Mutating a two-helix minibinder against a bacterial metallophosphoesterase

A phenylalanine on one helix of the target, a bacterial metallophosphoesterase, offers its ring to both helices of a 63-residue minibinder. Every effect reported here rests on a score given to a predicted interface, so neither structures nor outcomes are measured.

Target sequence: MFIGDIVGQPGRTAVTQYLPQVLEEYNPDLTIANAENAANGRGLTPKLAEMLFDANVDILTMGNHVWDNKDIFGYIEDEKRIVRPANFPKGAPGQGFTLVRAGNVQIAVVNLLGRVFMGDYDSPFVAIDQILEEIGDASRHIFVDFHAEATSEKLAFAHYVDGRVSAVIGTHTHVQTADEQILLHGTAYLTDVGMCGPVNSIIGMKTEQVIQRFLTQMPIRFEVENGPAMLNAVCIDLSDTGKAVSIERIHLK

Starting binder: HESRRDRAADEMAAFAEFMQRLRRAIASMDDGSGSAEQKARLLRELDRISAEYFEERFRQYRQ

In silico complex, binder last:
Amino acid sequence: MFIGDIVGQPGRTAVTQYLPQVLEEYNPDLTIANAENAANGRGLTPKLAEMLFDANVDILTMGNHVWDNKDIFGYIEDEKRIVRPANFPKGAPGQGFTLVRAGNVQIAVVNLLGRVFMGDYDSPFVAIDQILEEIGDASRHIFVDFHAEATSEKLAFAHYVDGRVSAVIGTHTHVQTADEQILLHGTAYLTDVGMCGPVNSIIGMKTEQVIQRFLTQMPIRFEVENGPAMLNAVCIDLSDTGKAVSIERIHLK
Amino acid sequence: HESRRDRAADEMAAFAEFMQRLRRAIASMDDGSGSAEQKARLLRELDRISAEYFEERFRQYRQ
């Protein structure tokens, strides 16, 4: 089970409200969530991480906002349940992948950043090759949260690793795509899982503020929208060999 | 007045950004006669420097 970008308090509330029924229906062996927007739309705090773990999320993935909260640096170094993007410079706090037991298998959970319209990160294509070599025979079940803007980069990455990882699920754009598939060599793919956040918003933010930025090109600060929130997730079944058997989008509001 | 912890966190974030720009610049070099081995050596040196920097600054962060 993979839960999309948790955006602010409305996103966190949607998780605590909807996740119990989702877990009961799907009974997943592992629940992963992208938490890089959990603290008011940018970053994560140790307190919010613990709240999500207490809500039965097993692993947290991050994104380009991982460093926005200064309390996270120490917490993330000691917490193996949080995975930050691997393509940061060597020695940065935390880890770019983790191995976790899920049912009878070890699952590797990997987090990577795309570069197109994002920043000057190390190549995610080079990074995944290094990670797969480091994992070696420790796991055949490898999940990648690919946090990226450009759909062409997400697709190129997924095809590059097809048959070598179990799933590549995109995050960052906050809009769930309808292109879930299993690629030719057995890798599950979805361009973007979407966000957990306010329904009546522009990708989590107050509509008037976003519209004013586009109309005026003035530097307007965006705030997380309040109100009813949705949960976006994906459920992926893996075989004993680590190939994807099925992928199903989940959308609750 | 920033705390010592907060200053170390800010320094680590700034260093990460600087290293990213430097590594990308080295990776994109095409001097026509440049050695792929020389690029790889430079990138390995930057990895060593980066790991040493974060180890020291993270120690300061925990103080």
């Amino acid at each position: 089970m993979f839960i999309g970008d948790i955006v602010g308090q409305p996103g966190r509330t949607a998780v605590t409200q909807y996740l119990p029924q989702v877990l009961e229906e799907y009974n997943p062996d592992l629940t992963i969530a992208n938490a890089e927007n959990a603290a008011n739309g940018r970053g994560l705090t140790p307190k919010l991480a613990e709240m999500l773990f207490d809500a039965n999320v097993d692993i947290l993935t991050m994104g380009n906002h991982v460093w926005d909260n200064k309390d996270i640096f120490g917490y993330i170094e000691d917490e193996k349940r949080i995975v930050r993007p691997a393509n940061f410079p060597k020695g940065a706090p935390g880890q770019g992948f983790t191995l976790v037991r899920a049912g009878n298998v070890q699952i590797a959970v990997v987090n990577l950043l795309g570069r197109v319209f994002m920043g000057d990160y190390d190549s995610p294509f080079v990074a995944i090759d290094q990670i797969l070599e480091e994992i070696g025979d420790a796991s055949r079940h490898i999940f990648v949260d690919f946090h990226a803007e450009a759909t062409s980069e997400k697709l190129a990455f997924a095809h590059y690793v097809d048959g070598r990882v179990s799933a590549v699920i995109g995050t960052h754009t906050h809009v769930q795509t309808a292109d879930e598939q299993i690629l030719l060599h057995g890798t599950a793919y979805l361009t973007d899982v979407g966000m957990c956040g306010p329904v009546n918003s522009i990708i989590g933010m107050k509509t008037e503020q976003v519209i004013q930025r586009f109309l005026t090109q003035m530097p307007i600060r965006f705030e997380v929208e309040n109100g009813p929130a949705m949960l976006n997730a994906v459920c992926i079944d893996l075989s004993d060999t680590g190939k994807a058997v099925s992928i199903e989008r989940i959308h609750l509001k | 007045h920033e705390s010592r912890r907060d200053r170390a966190a800010d320094e680590m974030a700034a260093f990460a950004e600087f290293m990213q720009r430097l590594r990308r610049a080295i990776a994109s070099m095409d001097d026509g006669s440049g050695s792929a081995e020389q690029k790889a050596r430079l990138l390995r040196e930057l990895d060593r420097i980066s790991a040493e920097y974060f180890e020291e600054r993270f120690r300061q962060y925990r103080q």

That ring is the target's Phe73, in a helical patch that includes Lys70, Asp71, Gly74 and Asp78. The rest of the site is loop, chiefly Pro89 to Pro93 and Asp120 to Asp122. The binder's first helix runs from Lys70 past Pro89 to Asp120, and its second returns from Lys90 toward Asp78. All mutations are in the binder, and each round modifies the best design so far, initially the starting one.

Round 1. What happens when Q20F on the first helix is paired with Y61N on the second? Result: The variant ranks far lower than the start. Gln20 originally rests against the target's Pro89, Asp120 and Tyr121, while Tyr61 covers Phe73 and Gly74 and hydrogen-bonds to the Lys70 backbone. No reliable placement is predicted for the variant. A rigid ring may crowd the loops, or the short asparagine may leave Phe73 uncovered.

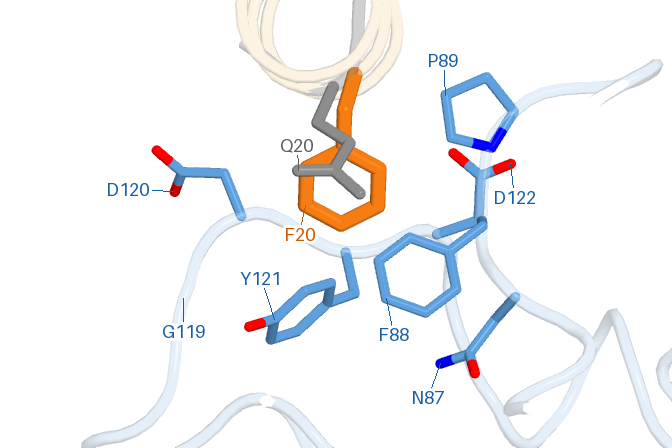
Q20F, overlaid on the earlier pose near the target's Pro89, Asp120 and Tyr121, with the old side chain gray, the new one orange and target residues blue. Only one of the repeated predictions is pictured each time, with dashes for its possible hydrogen bonds; the discussion ignores those that don't recur across predictions.

Round 2. How does the first helix respond to D6P and R21H? Result: The design scores far below the start. Before the change, Asp6 lies against the target's Lys70 and Arg21 only grazes Asp120; afterward, the binder's position is uncertain. Proline lacks a backbone amide hydrogen and could disturb the helix beside Lys70, though it is not tested apart from the histidine.

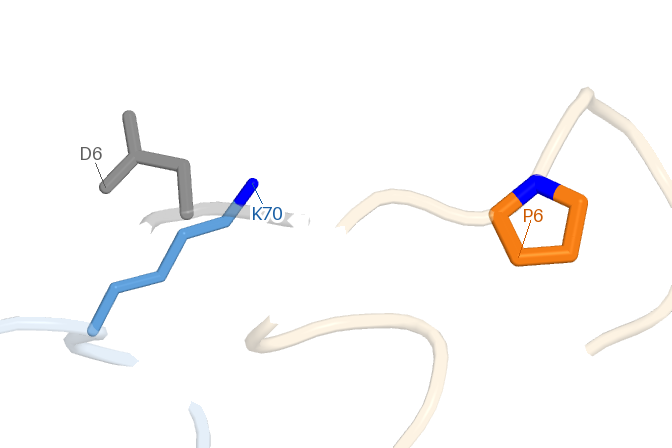
D6P beside the target's Lys70, overlaid on the earlier pose.

Round 3. What follows from R5Y, A9Q and A16F, all on the first helix? Result: By the score, this variant is greatly inferior. Tyrosine cannot reproduce the salt bridge from Arg5 to the target's Asp71. Ala9 sits against Lys70 and Phe73, and Ala16 against Pro89, where these particular replacements may fit poorly. With no dependable model of the complex, the causes cannot be separated.

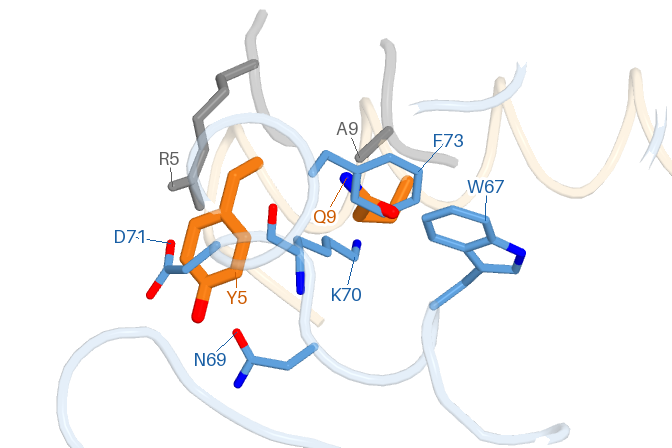
A9Q and R5Y, overlaid on the earlier pose near the target's Lys70, Asp71 and Phe73.

Round 4. Where does the first-helix pair D6E and Q20M rank? Result: It ranks lower than the start. Met20 keeps the glutamine's contacts with the target's Pro89, Asp120 and Tyr121 and adds Phe88. Glu6, despite having the same charge as aspartate, no longer stays against Lys70. That loss may outweigh the added nonpolar contact, but the two mutations are judged only together.

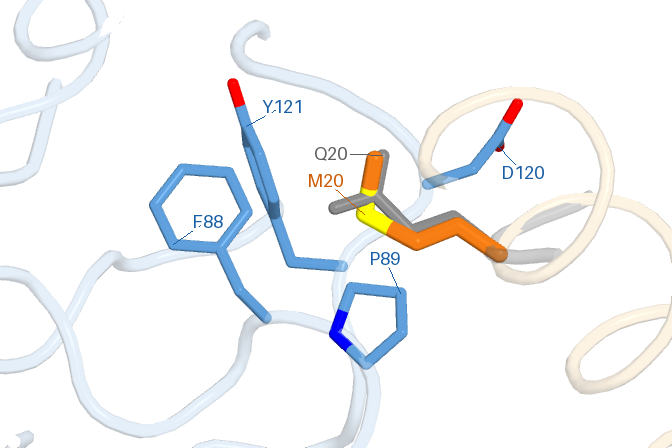
Q20M among the target's Phe88, Pro89, Asp120 and Tyr121.

Round 5. How do the aliphatic substitutions F54L and Y61V fare on the second helix? Result: They score far below the start. Phe54 lies across the target's Gly91, Ala92 and Pro93, and Tyr61 across Phe73 and Gly74. The variant has no convincing docked arrangement. Flat rings plausibly cover these glycine-containing surfaces better than branched chains do, and valine also lacks tyrosine's hydrogen-bonding hydroxyl.

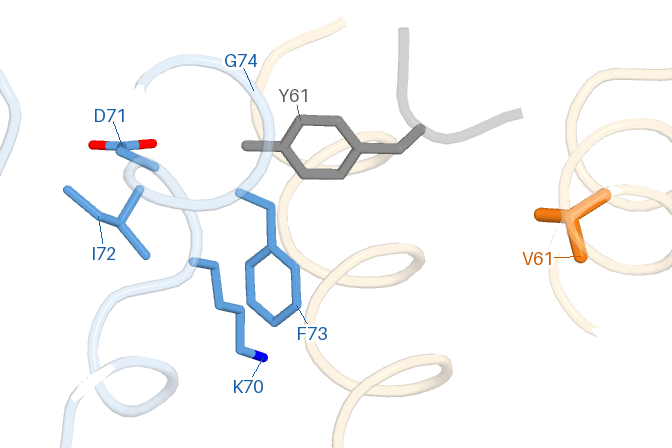
Y61V, overlaid on the earlier pose near the target's Lys70, Phe73 and Gly74.

Round 6. What do S50D, F54N and F58Y do to the second helix? Result: The design ranks far lower. In the starting complex, Ser50 hydrogen-bonds to the target's Lys90 backbone, Phe54 covers Gly91 to Pro93, and Phe58 touches Phe73, Gly74, Glu77 and Pro93. The new binder cannot be placed with confidence. All three replacements add polarity, which may be costly along a largely nonpolar strip.

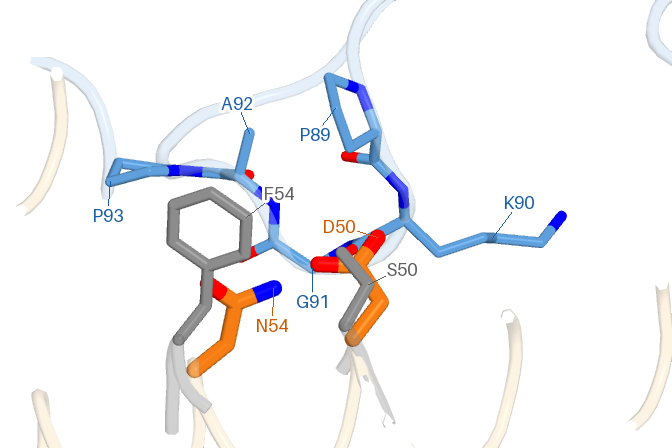
S50D and F54N, overlaid on the earlier pose along the target's Pro89 to Pro93.

Round 7. How does the first helix fare with R5K, M19F and Q20M? Result: The variant is far inferior to the start by the score. The original residues supply a salt bridge to the target's Asp71 (Arg5) and packing around Pro89 (Met19 and Gln20). Lysine keeps the charge, and the other two replacements could pack on proline, yet no trustworthy complex emerges. The contacts do not explain so large a drop.

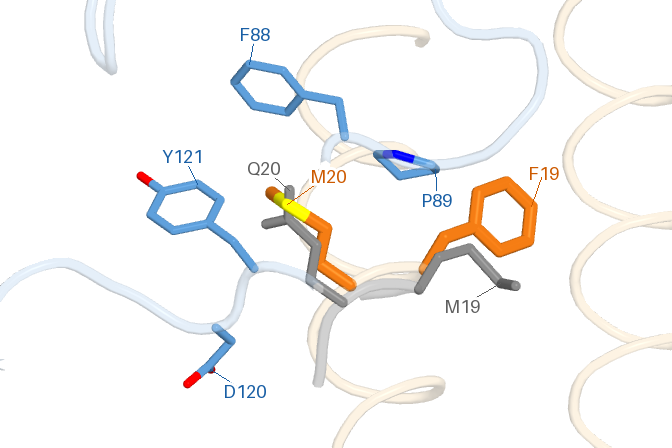
Q20M and M19F with the target's Phe88, Pro89, Asp120 and Tyr121.

Round 8. What is the effect of A13I with M19F, midway along the first helix? Result: This design scores above the start and becomes the best design so far. Ala13 has no lasting contact with the target, whereas Ile13 reaches both Trp67 and Phe73. Phe19 rests on Pro89, as methionine does. Filling space beside two aromatic rings is the likeliest benefit, although neither mutation is isolated. Both are carried forward.

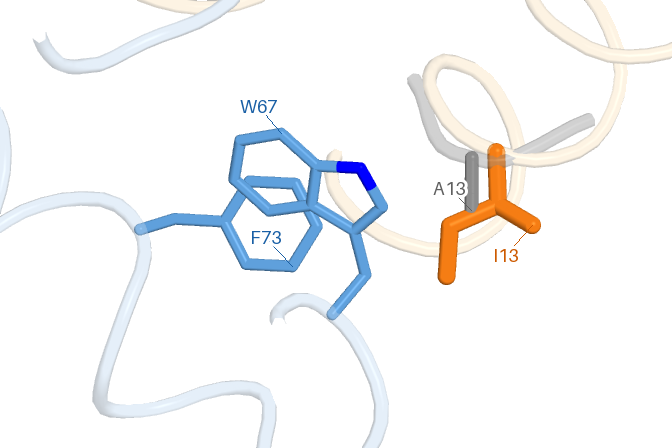
A13I next to the target's Trp67 and Phe73.

Round 9. What comes of R24Y on the first helix and S50I on the second? Result: The pair ranks far lower than the best design so far. Arg24, although close to the target's positive Arg115, forms a salt bridge with Asp120 and a hydrogen bond to the Gly119 backbone. Ser50 bonds to the Lys90 backbone. Tyrosine removes the charge and isoleucine the hydroxyl, which may be why the prediction settles on no clear arrangement.

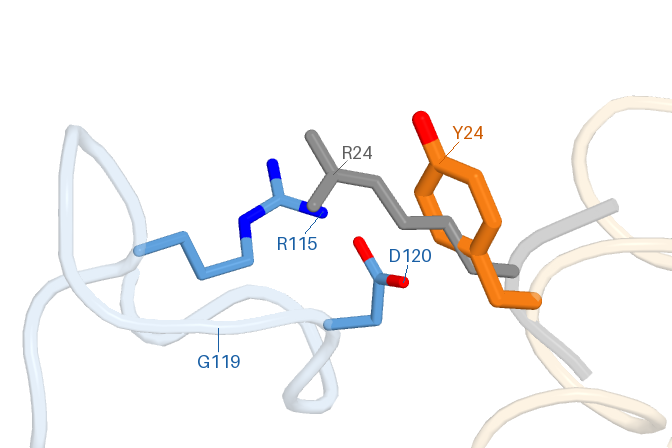
R24Y with the target's Arg115, Gly119 and Asp120.

Round 10. How do F19W and R62I, one on each helix, compare with the best design so far? Result: They score far below it. Phe19 sits on the target's Pro89, and Arg62 pairs with Asp78 while hydrogen-bonding to the Gly74 backbone. Isoleucine can make neither polar interaction, and tryptophan may be too bulky for the space. The variant's placement is too uncertain to tell which matters.

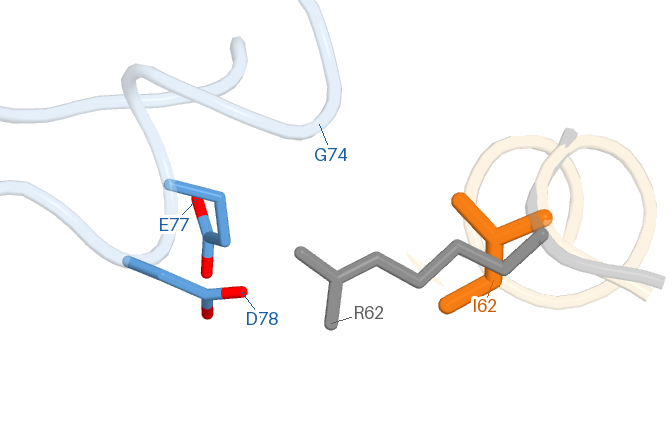
R62I, overlaid on the earlier pose near the target's Gly74, Glu77 and Asp78.

Round 11. What happens with R21G and R24Q on the first helix plus F54V on the second? Result: By the score, the variant is much inferior to the best design so far. Both arginines touch the target's Asp120, and Phe54 spans Pro89 and Gly91 to Pro93. No credible complex is predicted once they are replaced. Lost charge beside Asp120, a helix loosened by glycine and reduced loop coverage could all contribute.

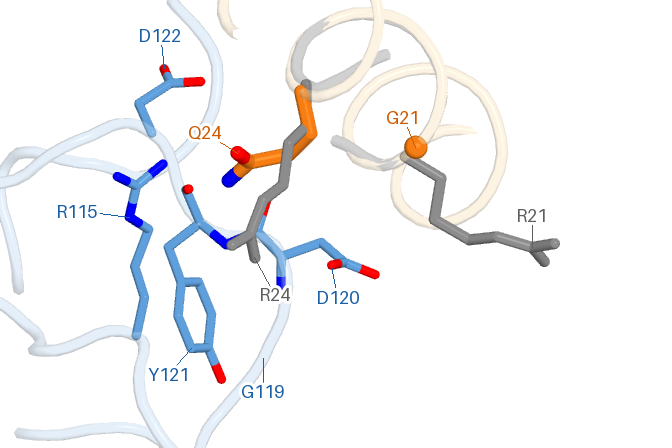
R24Q and R21G, overlaid on the earlier pose near the target's Arg115, Gly119 and Asp120.

Round 12. Where do A9N and A16T on the first helix, with R62A on the second, leave the design? Result: It ranks far lower, with no well-defined position on the target. Ala9 adjoins the target's Lys70 and Phe73, and Ala16 adjoins Pro89. Asparagine and threonine bring polar groups to these spots and favor helices less than alanine does, either of which may hurt. Ala62 also cannot form the salt bridge to Asp78.

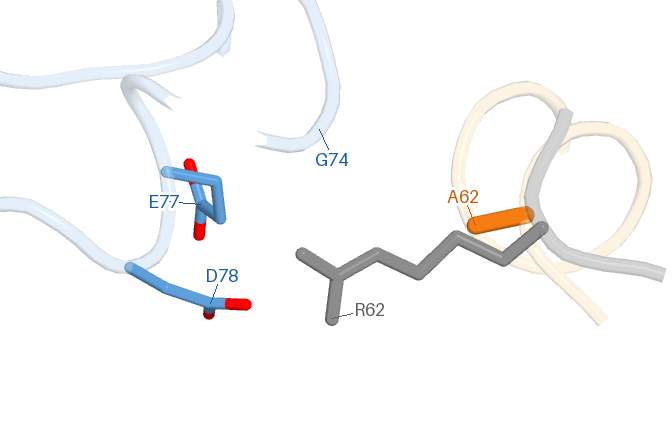
R62A, overlaid on the earlier pose near the target's Gly74, Glu77 and Asp78.

Round 13. What is the outcome of R5K, Q20P and R24K on the first helix? Result: The variant scores below the best design so far. Lys5 loses arginine's salt bridge to the target's Asp71, and Lys24 merely brushes Asp120, giving up both the salt bridge and the bond to Gly119. Pro20 retains glutamine's neighbors but may bend the helix. Elsewhere, the binder's Asp6, Ala16 and Phe58 leave Lys70, Pro89 and Phe73 respectively, while Met12 gains Pro93 and Ala51 gains packing on Lys90. Keeping a charge does not guarantee keeping its contacts.

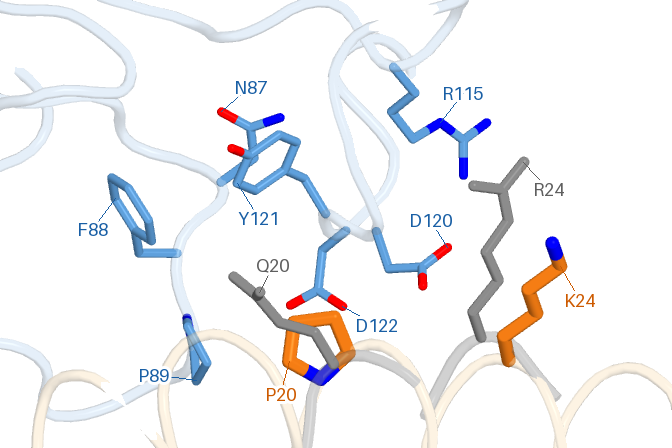
Q20P and R24K near the target's Pro89, Arg115, Asp120 and Tyr121.

Round 14. How does F19M on the first helix combine with F54K and F58E on the second? Result: The combination ranks far lower and yields no reliable docking. Met19 restores the starting residue beside the target's Pro89, so suspicion falls mainly on the other two. They put charges where rings cover Pro93 and its surroundings, and Glu58 could also repel the target's Glu77.

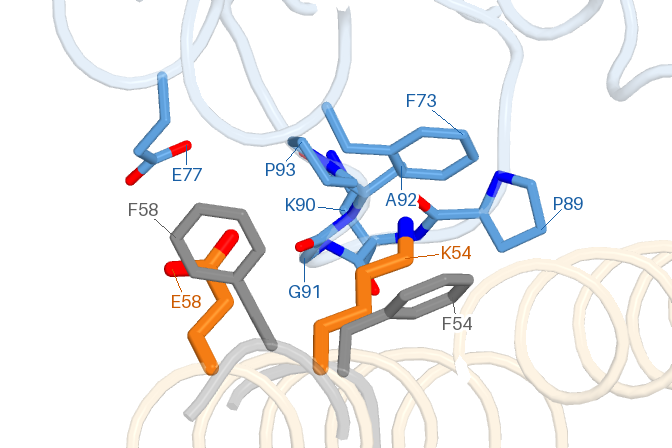
F54K and F58E, overlaid on the earlier pose near the target's Phe73, Glu77 and Pro93.

Round 15. What do Q20G and R21M, neighbors on the first helix, bring? Result: The design is inferior by the score to the best design so far. Gly20 loses glutamine's packing on the target's Pro89 and Tyr121 and hardly reaches Asp120. Met21 still touches Asp120, though without arginine's charge. The gap at position 20 is the more visible loss and a plausible cause.

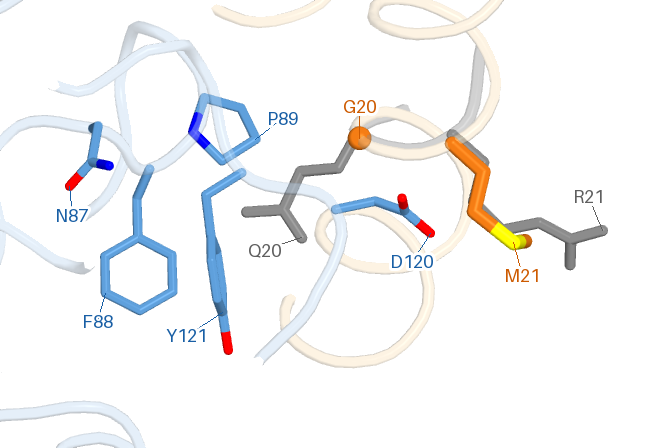
Q20G and R21M near the target's Pro89, Asp120 and Tyr121.

Round 16. How does Q20M fare alongside R44A and R57K on the second helix? Result: The variant ranks higher, and all three mutations join the best design so far. Met20 adds the target's Phe88 to the contacts with Pro89, Asp120 and Tyr121, and its flexible nonpolar chain seems suited to this aromatic and proline surface. Positions 44 and 57 have no persistent target contact before or after, but may act indirectly. Q20M also appears in the lower-ranking rounds 4 and 7, so the accompanying changes evidently matter.

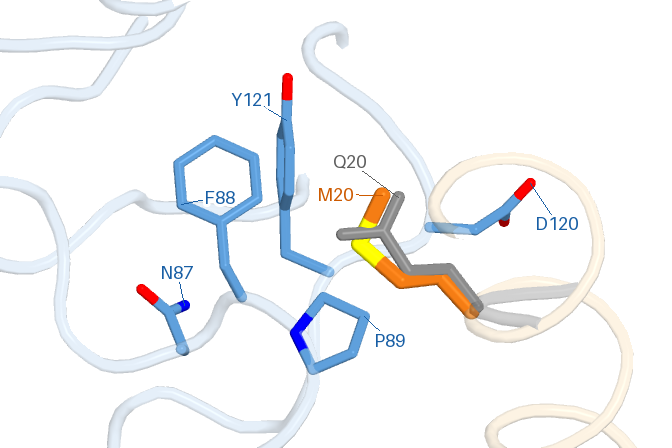
Q20M with the target's Phe88, Pro89, Asp120 and Tyr121.

Round 17. What changes with F58M and R62M near the end of the second helix? Result: The variant scores about level with the best design so far and is not adopted. Met58 keeps the target's Phe73, Glu77 and Pro93 but leaves Gly74, which the binder's Tyr61 picks up. Met62 only skims Gly74, losing the hydrogen bond there and the salt bridge to Asp78. Those polar contacts therefore appear dispensable in this setting.

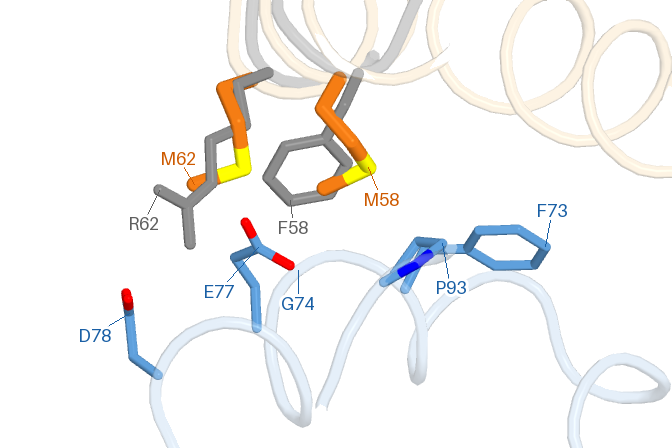
F58M and R62M near the target's Phe73, Gly74, Glu77, Asp78 and Pro93.

Round 18. What follows from A16M on the first helix, S33P in the connecting loop and F58M on the second helix? Result: The design scores above the best design so far, and all three are kept. Met16 retains alanine's contact with the target's Pro89 and extends to Trp67. Position 33 stays clear of the target, though proline may stiffen the loop. Met58 touches only Pro93, giving up Phe73, Gly74 and Glu77; Tyr61 gains Gly74 while Arg62 loses its hydrogen bond there. The new packing on Trp67 is a reasonable explanation, but it is not isolated.

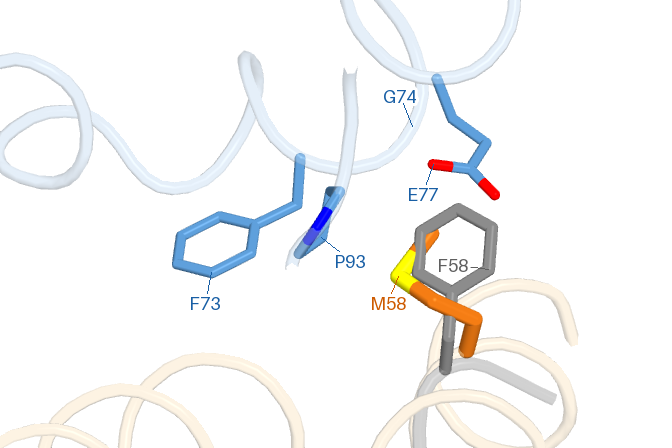
F58M with the target's Phe73, Gly74, Glu77 and Pro93.

The round 18 design is the overall best. It carries A13I, A16M, M19F, Q20M, S33P, R44A, R57K and F58M, ranks far higher than the start and has a confidently predicted interface.

Final binder: HESRRDRAADEMIAFMEFFMRLRRAIASMDDGPGSAEQKARLLAELDRISAEYFEEKMRQYRQ

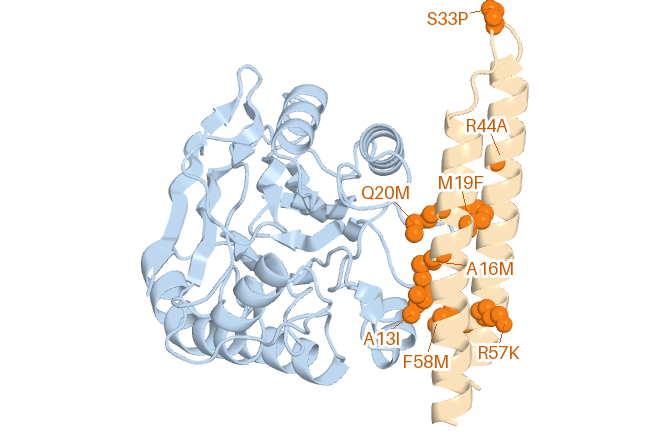
The whole final complex, with the target pale blue, the binder pale orange and side chains that differ from the start as orange spheres.

The predictions favor a nonpolar face on the binder's first helix: Ile13 against the target's Trp67 and Phe73, Met16 between Trp67 and Pro89, Phe19 on Pro89, and Met20 reaching Phe88 and Tyr121. Ala9 and Met12 add cover on Phe73. On the second helix they favor rings at 54 and 61, over Gly91 to Pro93 and over Phe73 and Gly74, with phenylalanine or methionine at 58 beside Pro93.

Around this core, the favored designs keep Asp6 and Asp10 by the target's Lys70, Arg23 and Arg24 paired with Asp122 and Asp120, and Ser50 bonded to the Lys90 backbone. Arg62 pairs with Asp78 but looks more replaceable.

Since mutations always come in groups, the cautions are inferences. The predictions discourage polar or charged replacements at 54 and 58, loss of the ring at 54 or 61, proline or glycine in the first helix, and replacement of Arg24, even by lysine.